Target, a bacterial bifunctional deaminase-reductase C-terminal domain-containing protein from Candidatus Roizmanbacteria: MKKILYMAQSANGYIALPDDETPWTDSEWAEYEKKVQEVGNIIIGRRTYDRLTPEGFISIGSPDVVVVTTKDLTPKFPKTHAAHSIEDACAHLSSKGYNECFIGGGSQLNKSALEADLIDEIFLDIEPKIFGKGLPLFAESDINLDLELITIRQTGQNTMQLHWRVLHK

Starting nanobody, numbered sequentially along the chain: EVQLLESGGGLVQPGGSLRLSCAASGRFFGFYPMAWFRQAPGKERELVSEITIDGITNYADSVKGRFTISRDNSKNTLYLQMNSLKPEDTAVYYCNAKRHYGGIAVFYWGQGTLVTVSS

Backbone model:
């Protein structure tokens, strides 16, 4: 199963404002929703899951949702699964026969995926915004990895997507 | 958090006009997609009009040329100007804001305001 990290960031490297808000362009949301729908699943943290609305769930195609949490979870939507780790989340989706999984962030989940060597490809959307404060793509880690460029694509008038393969070592 | 409070609904005769208002709380008001939805008795909630992050406006075919969506960022308020009202416009009108957290869409709804168009 291919493990995909899909994130947008400000021009200066933040994936969100300090309160997790992601005020991205219309073209970003079109790309994001399309990719979740194509993959059919998403892995997210508890905080993101608690904020997810019925309309938000439908807008991304009512996917299989895996919530990484160490606490008990009462599902709000069909096809919700609680996993205690990113490894368990990937194992669950693999057992359902998925060819790809969507790692939806944020910084701590991305760190866990990086440390577990569970990222095969990265899609990084560069948004035409500068944040004075924000959350990093990865929470701080000792891991350093090389990437190989697959494609660069303009996704909107002022937006672009970088697509990398992770070089495992 | 976003809290939305609609006002301006009421009883109006066919051909009349109403202006709905939606007071929004929260920061970055001008950066949110916002919309008006309506729900007639026994029907599903339907999109009436929206304004995107980039300021593009869209309308349902049934209201084009009669309704105008706008917003005032200085007052954190979304508006719907409804002209040439018809009995079929009778519904509860809901304000909606779409925000994103960690890449996930979060939809906020107001409580609704009733618009009744009858003679």
């Amino acid at each position: 199963m291919k493990k995909i990290l899909y994130m947008a960031q400000s021009a200066n490297g933040y994936i969100a404002l300090p309160d997790d808000e992601t005020p991205w362009t219309d073209s970003e949301w079109a790309e994001y929703e399309k990719k979740v729908q194509e993959v059919g699943n998403i892995i997210i943290g508890r905080r993101t899951y608690d904020r997810l609305t019925p309309e938000g769930f439908i807008s991304i195609g009512s996917p299989d949702v895996v919530v990484v949490t160490t606490k008990d979870l009462t599902p709000k939507f069909p096809k919700t699964h609680a996993a205690h780790s990113i490894e368990d989340a990937c194992a669950h989706l693999s057992s359902k026969g998925y060819n790809e999984c969507f790692i939806g962030g944020g910084s701590q989940l991305n760190k866990s995926a990086l440390e577990a060597d569970l990222i095969d490809e990265i899609f990084l959307d560069i948004e035409p915004k500068i944040f004075g404060k924000g959350l990093p793509l990865f929470a701080e880690s000792d891991i350093n990895l090389d990437l190989e460029l697959i494609t660069i694509r303009q996704t909107g008038q002022n937006t672009m997507q970088l697509h990398w393969r992770v070089l495992h070592k | 958090e976003v809290q939305l409070l609609e006002s301006g609904g009421g009883l109006v005769q066919p051909g009349g006009s109403l202006r709905l208002s939606c007071a929004a709380s929260g920061r970055f008001f001008g950066f949110y997609p916002m919309a008006w939805f309506r729900q007639a008795p026994g029907k599903e909630r339907e999109l009436v009009s929206e304004i995107t992050i980039d300021g593009i406006t869209n309308y349902a075919d049934s209201v084009k040329g009669r309704f105008t969506i706008s917003r005032d960022n200085s007052k954190n308020t979304l508006y719907l100007q409804m002209n040439s009202l018809k009995p079929e416009d009778t519904a509860v009108y809901y304000c909606n804001a779409k925000r994103h957290y960690g890449g996930i869409a979060v939809f906020y709804w107001g409580q609704g305001t009733l618009v009744t168009v009858s003679s």

The site on the target comprised a loop running from L17 to T25, a helix bearing D26, W29, Y32 and E33, and a helix-and-loop stretch from T48 to I60. The binder met it with all three CDRs and nearby framework. All structures and outcomes here were computed, with predicted complexes judged at their interface, and none was measured. Each trial modified the reference, the best design up to that point, and was compared with it.

## Trial 1: Y32G

With Y32G in CDR1, the binder was predicted to bind just as tightly. Its tyrosine had lain against target E21 and hydrogen-bonded to it. Glycine made no lasting contact, while binder H100 gained packing on target T22. The tyrosine seemed dispensable, but the starting design remained the reference.

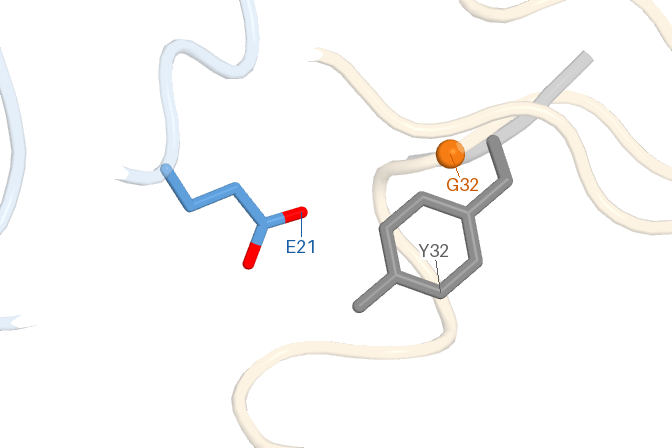
Y32G near target E21, with the old side chain in gray, the new in orange and target residues in blue. These views use one predicted model apiece and draw its polar contacts as dashes; the text follows the consensus of the predictions, so the two can differ.

## Trial 2: R99F

The predicted outcome of R99F in CDR3 was a loss of binding. Arginine had formed a salt bridge with target E21, and with phenylalanine the complex could not be modelled reliably. A neutral ring cannot pair with a carboxylate, so the missing charge was a plausible cause.

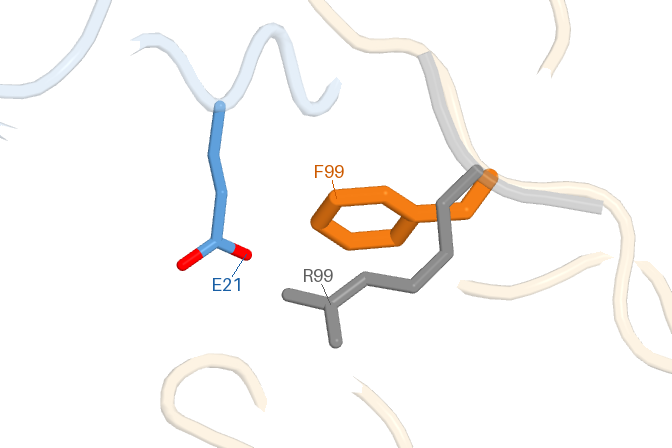
R99F near target E21.

## Trial 3: R99Y and A105W

The binder carrying R99Y and A105W, both in CDR3, was expected to bind more weakly than the reference. No dependable binding geometry emerged. Tyrosine removed the charge facing target E21, while tryptophan added bulk where alanine had only grazed target L52, T53, G56 and S59. Either could have contributed, though the result echoed R99F.

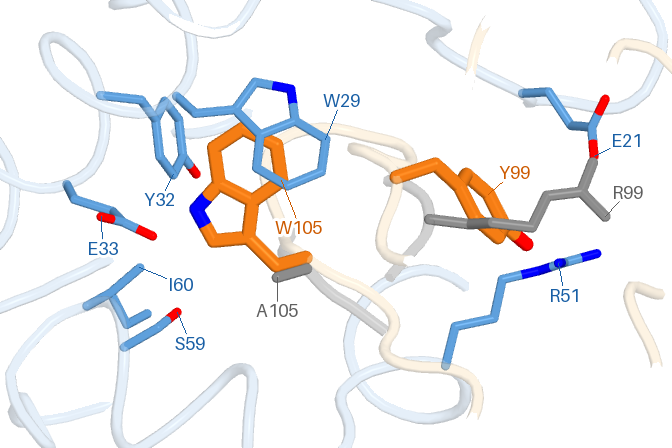
R99Y and A105W among target E21, W29, E33 and S59.

## Trial 4: H100P

For H100P in CDR3, the prediction was no change in binding. Histidine had hydrogen-bonded to target W29 and, through its backbone, to target T22. Proline kept only part of the T22 bonding but packed against target T22, W24 and W29. Binder F31 gained contact with target P23, and binder P33 and K98 with target W29, while binder G102 lost its backbone bond to target D20. Added packing apparently offset the lost hydrogen bonds.

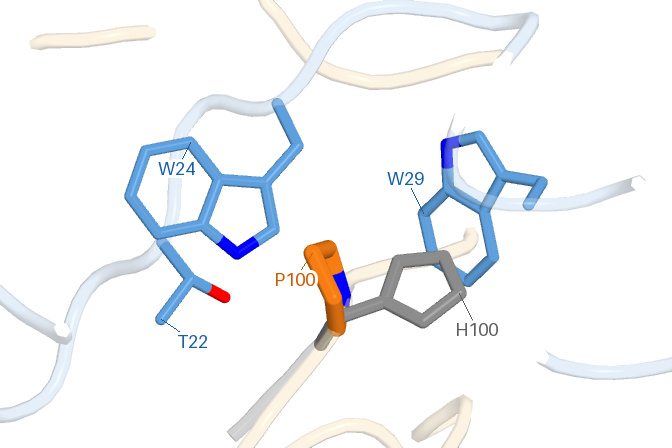
H100P beside target T22, W24 and W29.

## Trial 5: A105N

A105N in CDR3 left predicted affinity as it was. Where alanine had made only glancing contact, asparagine rested on target W29 and hydrogen-bonded to target E33 and S59. Burying an amide costs its interactions with water, which may explain why the new bonds brought no net benefit.

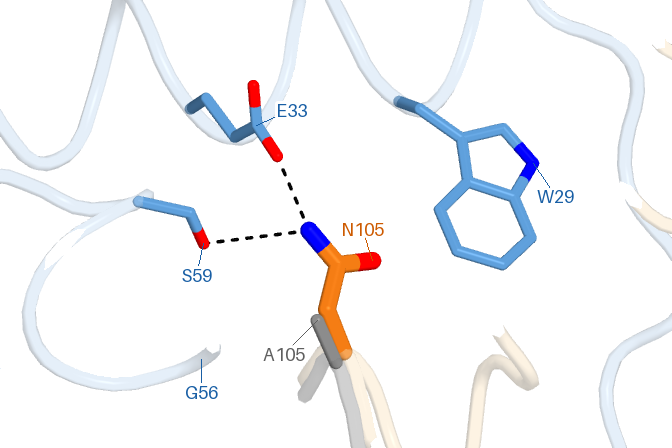
A105N among target W29, E33, G56 and S59.

## Trial 6: F107W

Modelling F107W in CDR3 suggested unchanged binding. Phenylalanine had covered target E55 and G56, whereas tryptophan lay on E55 alone, and the salt bridge from binder K98 to target E33 disappeared. The larger ring was tolerated without adding useful contact.

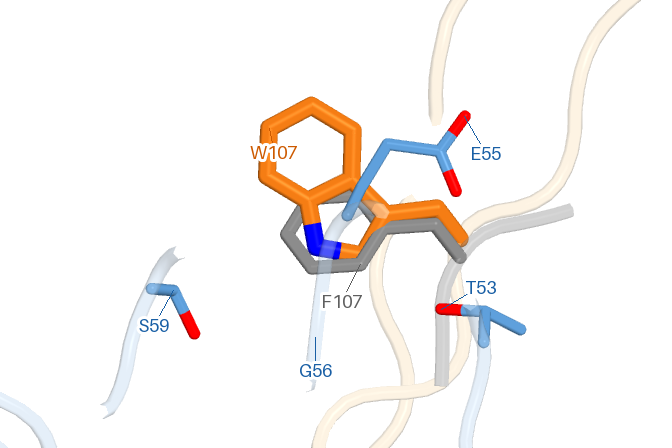
F107W near target T53, E55, G56 and S59.

## Trial 7: T52S

With T52S in CDR2, the binder appeared in the model to hold the target equally well. Serine preserved the hydrogen bond to target D26 but gave up threonine's packing against it, suggesting that the methyl group mattered little.

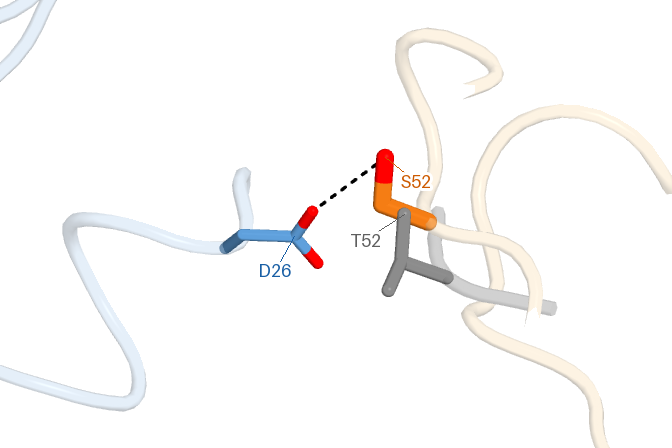
T52S beside target D26.

## Trial 8: Y101R and G103Y

The computed outcome of Y101R and G103Y in CDR3 was a loss of binding. Tyrosine 101 had nestled against target D20, E21 and R51, and glycine 103 had made a backbone hydrogen bond to target T22. The variant could not be placed with confidence. Charge repulsion from target R51 or crowding at the former glycine could have been responsible, but the two were not separated.

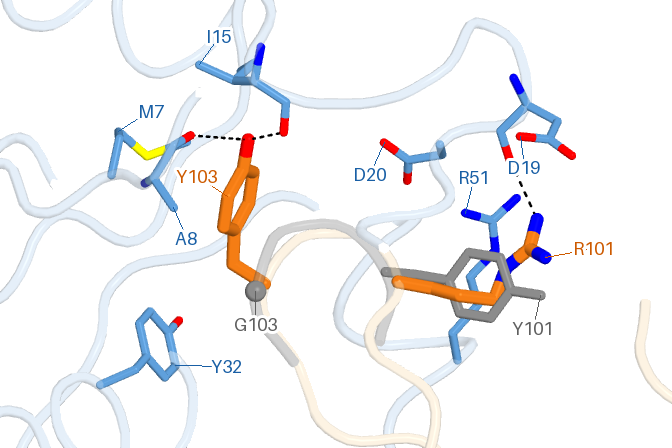
Y101R and G103Y among target M7, D19, D20, Y32 and R51.

## Trial 9: F28R

The binder with F28R in CDR1 was predicted to bind more strongly than the reference. Phenylalanine had simply packed on target L17. Arginine kept that contact and added salt bridges to target D19 and E21, its long chain and charged tip apparently suiting a hydrophobic residue beside acidic ones. Although binder T52 lost its hydrogen bond to target D26, this design became the reference.

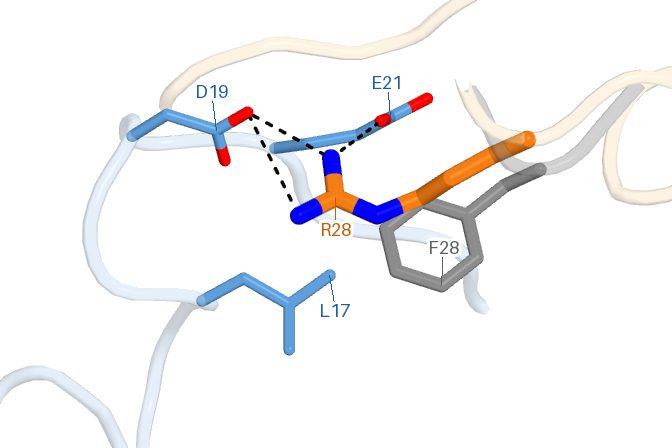
F28R beside target L17, D19 and E21.

## Trial 10: F107Y

For F107Y, the forecast was no change in binding. In the new reference, phenylalanine lay over target E55 and G56, with its backbone hydrogen-bonded to target T53. Tyrosine reproduced all of this, and its hydroxyl found no evident partner.

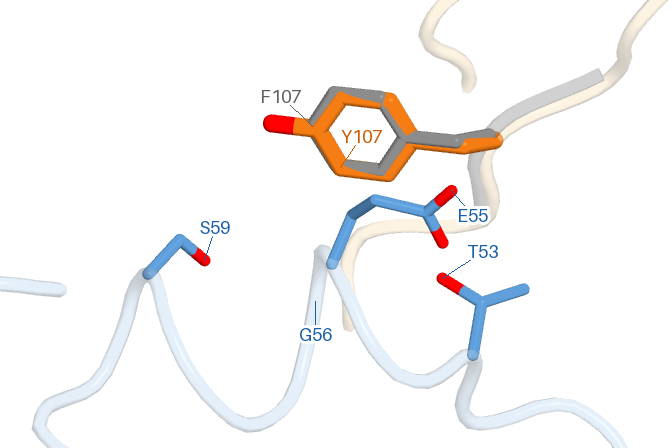
F107Y near target T53, E55, G56 and S59.

## Trial 11: T52D and F107L

Together, T52D in CDR2 and F107L in CDR3 weakened predicted affinity. Aspartate put a negative charge near target D26, which threonine had only brushed. Leucine still touched target E55 but lost G56 and the backbone bond to T53, and binder W109 lost its hydrogen bond to E55. Both repulsion and the missing ring were plausible causes.

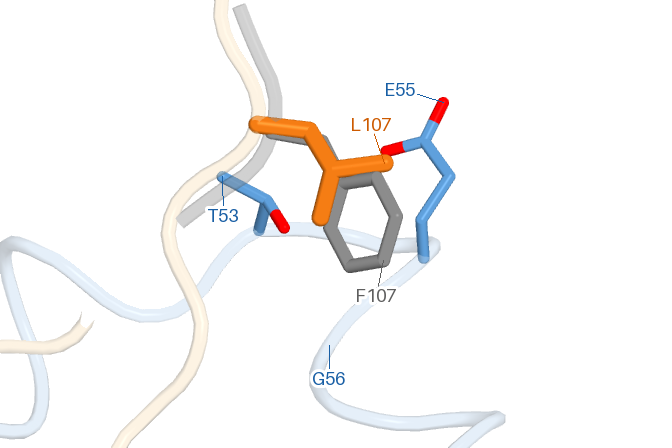
F107L near target T53, E55 and G56.

## Trial 12: G102V

Modelling G102V in CDR3 suggested unchanged binding. Valine retained the backbone bond to target D20 and added packing on target M7 and G105. The backbone of binder G103 switched its hydrogen bond from target T22 to target Y32, and binder I104 gained contact with target R51. The loop seemed to accommodate the side chain without profiting from it.

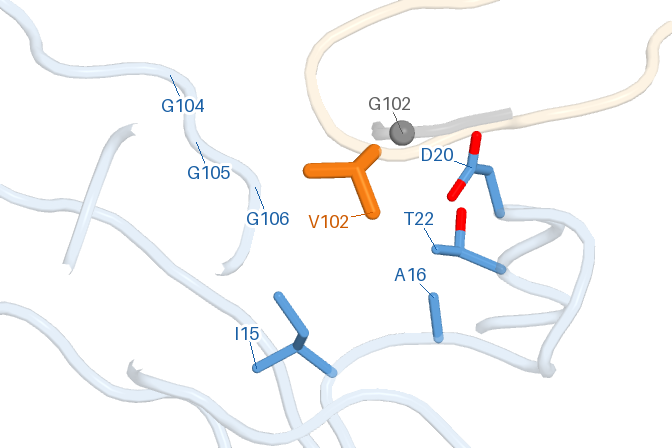
G102V among target I15, D20, T22 and G105.

## Trial 13: H100W and Y101K

With H100W and Y101K in CDR3, the binder was predicted to bind less tightly. Histidine had engaged target T22 and W29, and tyrosine target D20, E21 and R51. Their replacements gave no trustworthy complex. As in trial 8, a positive residue displaced the ring at 101, but the bulky tryptophan could equally have been the problem.

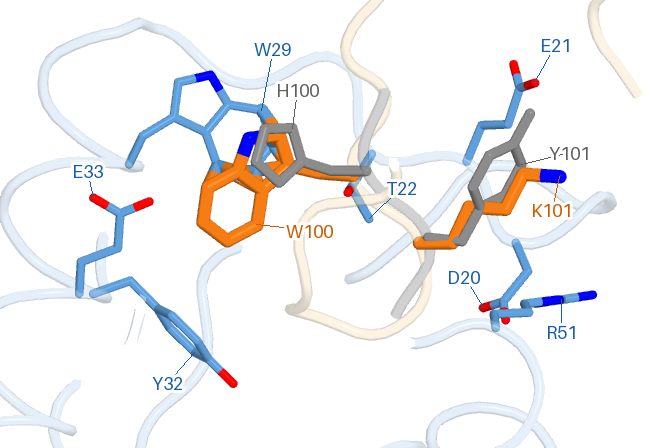
H100W and Y101K among target D20, E21, T22, W29 and R51.

## Trial 14: F107P

The expected outcome of F107P was a loss of binding. No reliable arrangement was found to replace phenylalanine's contacts with target T53, E55 and G56. Proline lacks an aromatic face and a backbone NH, and it restricts the chain, any of which might explain why it fared worse than tyrosine or tryptophan.

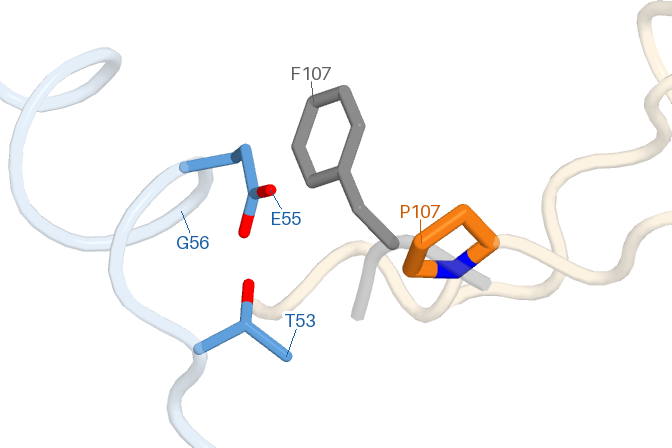
F107P near target T53, E55 and G56.

## Trial 15: I53R

The binder with I53R in CDR2 was computed to bind more strongly than the reference. Isoleucine had scarcely reached target W24. Arginine hydrogen-bonded to that residue's backbone, formed a salt bridge with target D26 and lay against target W29. These gains apparently outweighed its proximity to the positive target K129 and the loss of contacts from binder K98, H100 and I104 to target E33, W29 and T48, respectively. I53R joined F28R in the reference.

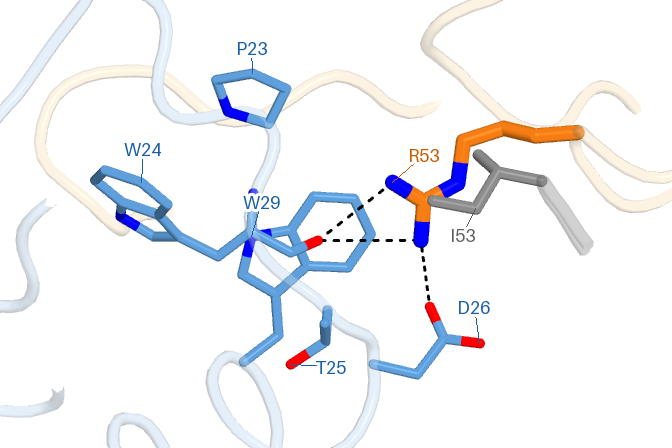
I53R beside target W24, D26 and W29.

## Trial 16: G103P

For G103P in CDR3, the prediction was worse binding. Proline packed against target Y32, I42, T48 and G104 but lost glycine's backbone bond to target T22. Binder Y32 gained contacts with target E21 and P23. However, binder G102 lost its bond to target D20, and binder R53 its salt bridge to target D26 and packing on target W29. The rigid ring may have shifted the binder at a cost that new packing could not repay.

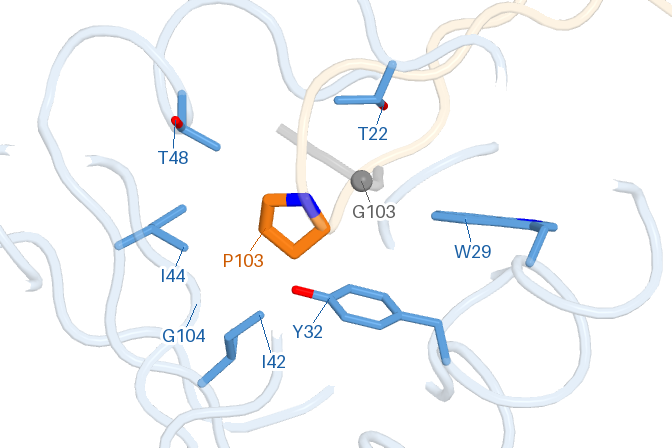
G103P among target T22, Y32, I42, T48 and G104.

## Trial 17: F31H and N58Y

Together, F31H in CDR1 and N58Y in CDR2 improved predicted affinity. Histidine gave up phenylalanine's packing on target P23, and neither new residue made lasting contact with the target. Elsewhere, binder E1 gained a salt bridge to target R51 and binder I104 packed on target I60, while binder R27 lost its salt bridge to target D19 and binder G102 its bond to target D20. The contacts did not clearly explain the gain, and neither substitution could be credited alone. Both were kept.

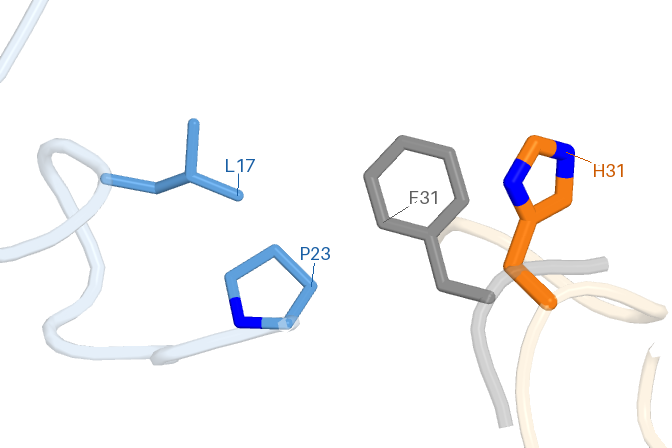
F31H near target L17 and P23.

## The resulting design

The best design carried F28R, F31H, I53R and N58Y. It was predicted to bind far better than the starting nanobody, with moderate confidence in the modelled interface.

Final sequence: EVQLLESGGGLVQPGGSLRLSCAASGRRFGHYPMAWFRQAPGKERELVSEITRDGITYYADSVKGRFTISRDNSKNTLYLQMNSLKPEDTAVYYCNAKRHYGGIAVFYWGQGTLVTVSS

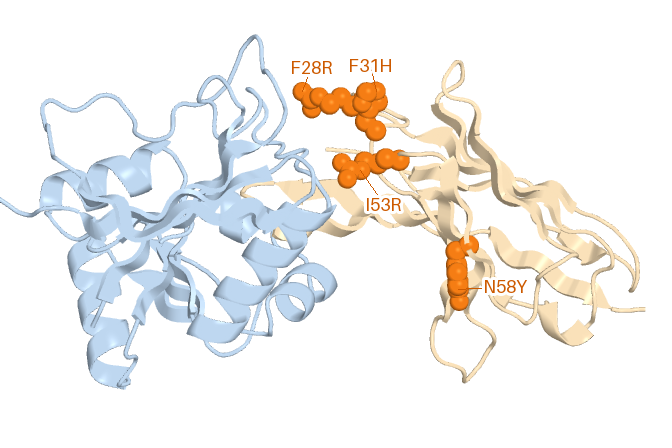
The whole final complex, with the target in pale blue, the binder in pale orange and side chains that differ from the start as orange spheres.

## What this target wants

The predictions favored long, positive side chains facing the target's acidic residues: binder R28 at D19 and E21, R99 at E21, and R53 at D26. Both added arginines also packed against a neighboring hydrophobic target residue.

CDR3 carried much of the remaining interface. Binder position 100 held target T22 and W29 with either histidine or proline, Y101 lay against target D20, E21 and R51, and position 103 did best as glycine. An aromatic ring was favored at binder 107, beside framework W109 on target E55. Individual substitutions at binder 32, 52, 102 and 105 were tolerated without predicted gain, even when they added contacts.

The predictions argued against losing the charge at binder 99 and against proline at 103 or 107. Aspartate at 52, leucine at 107, positive residues at 101 and large rings at 100, 103 or 105 also warranted caution, though each was seen only alongside another substitution.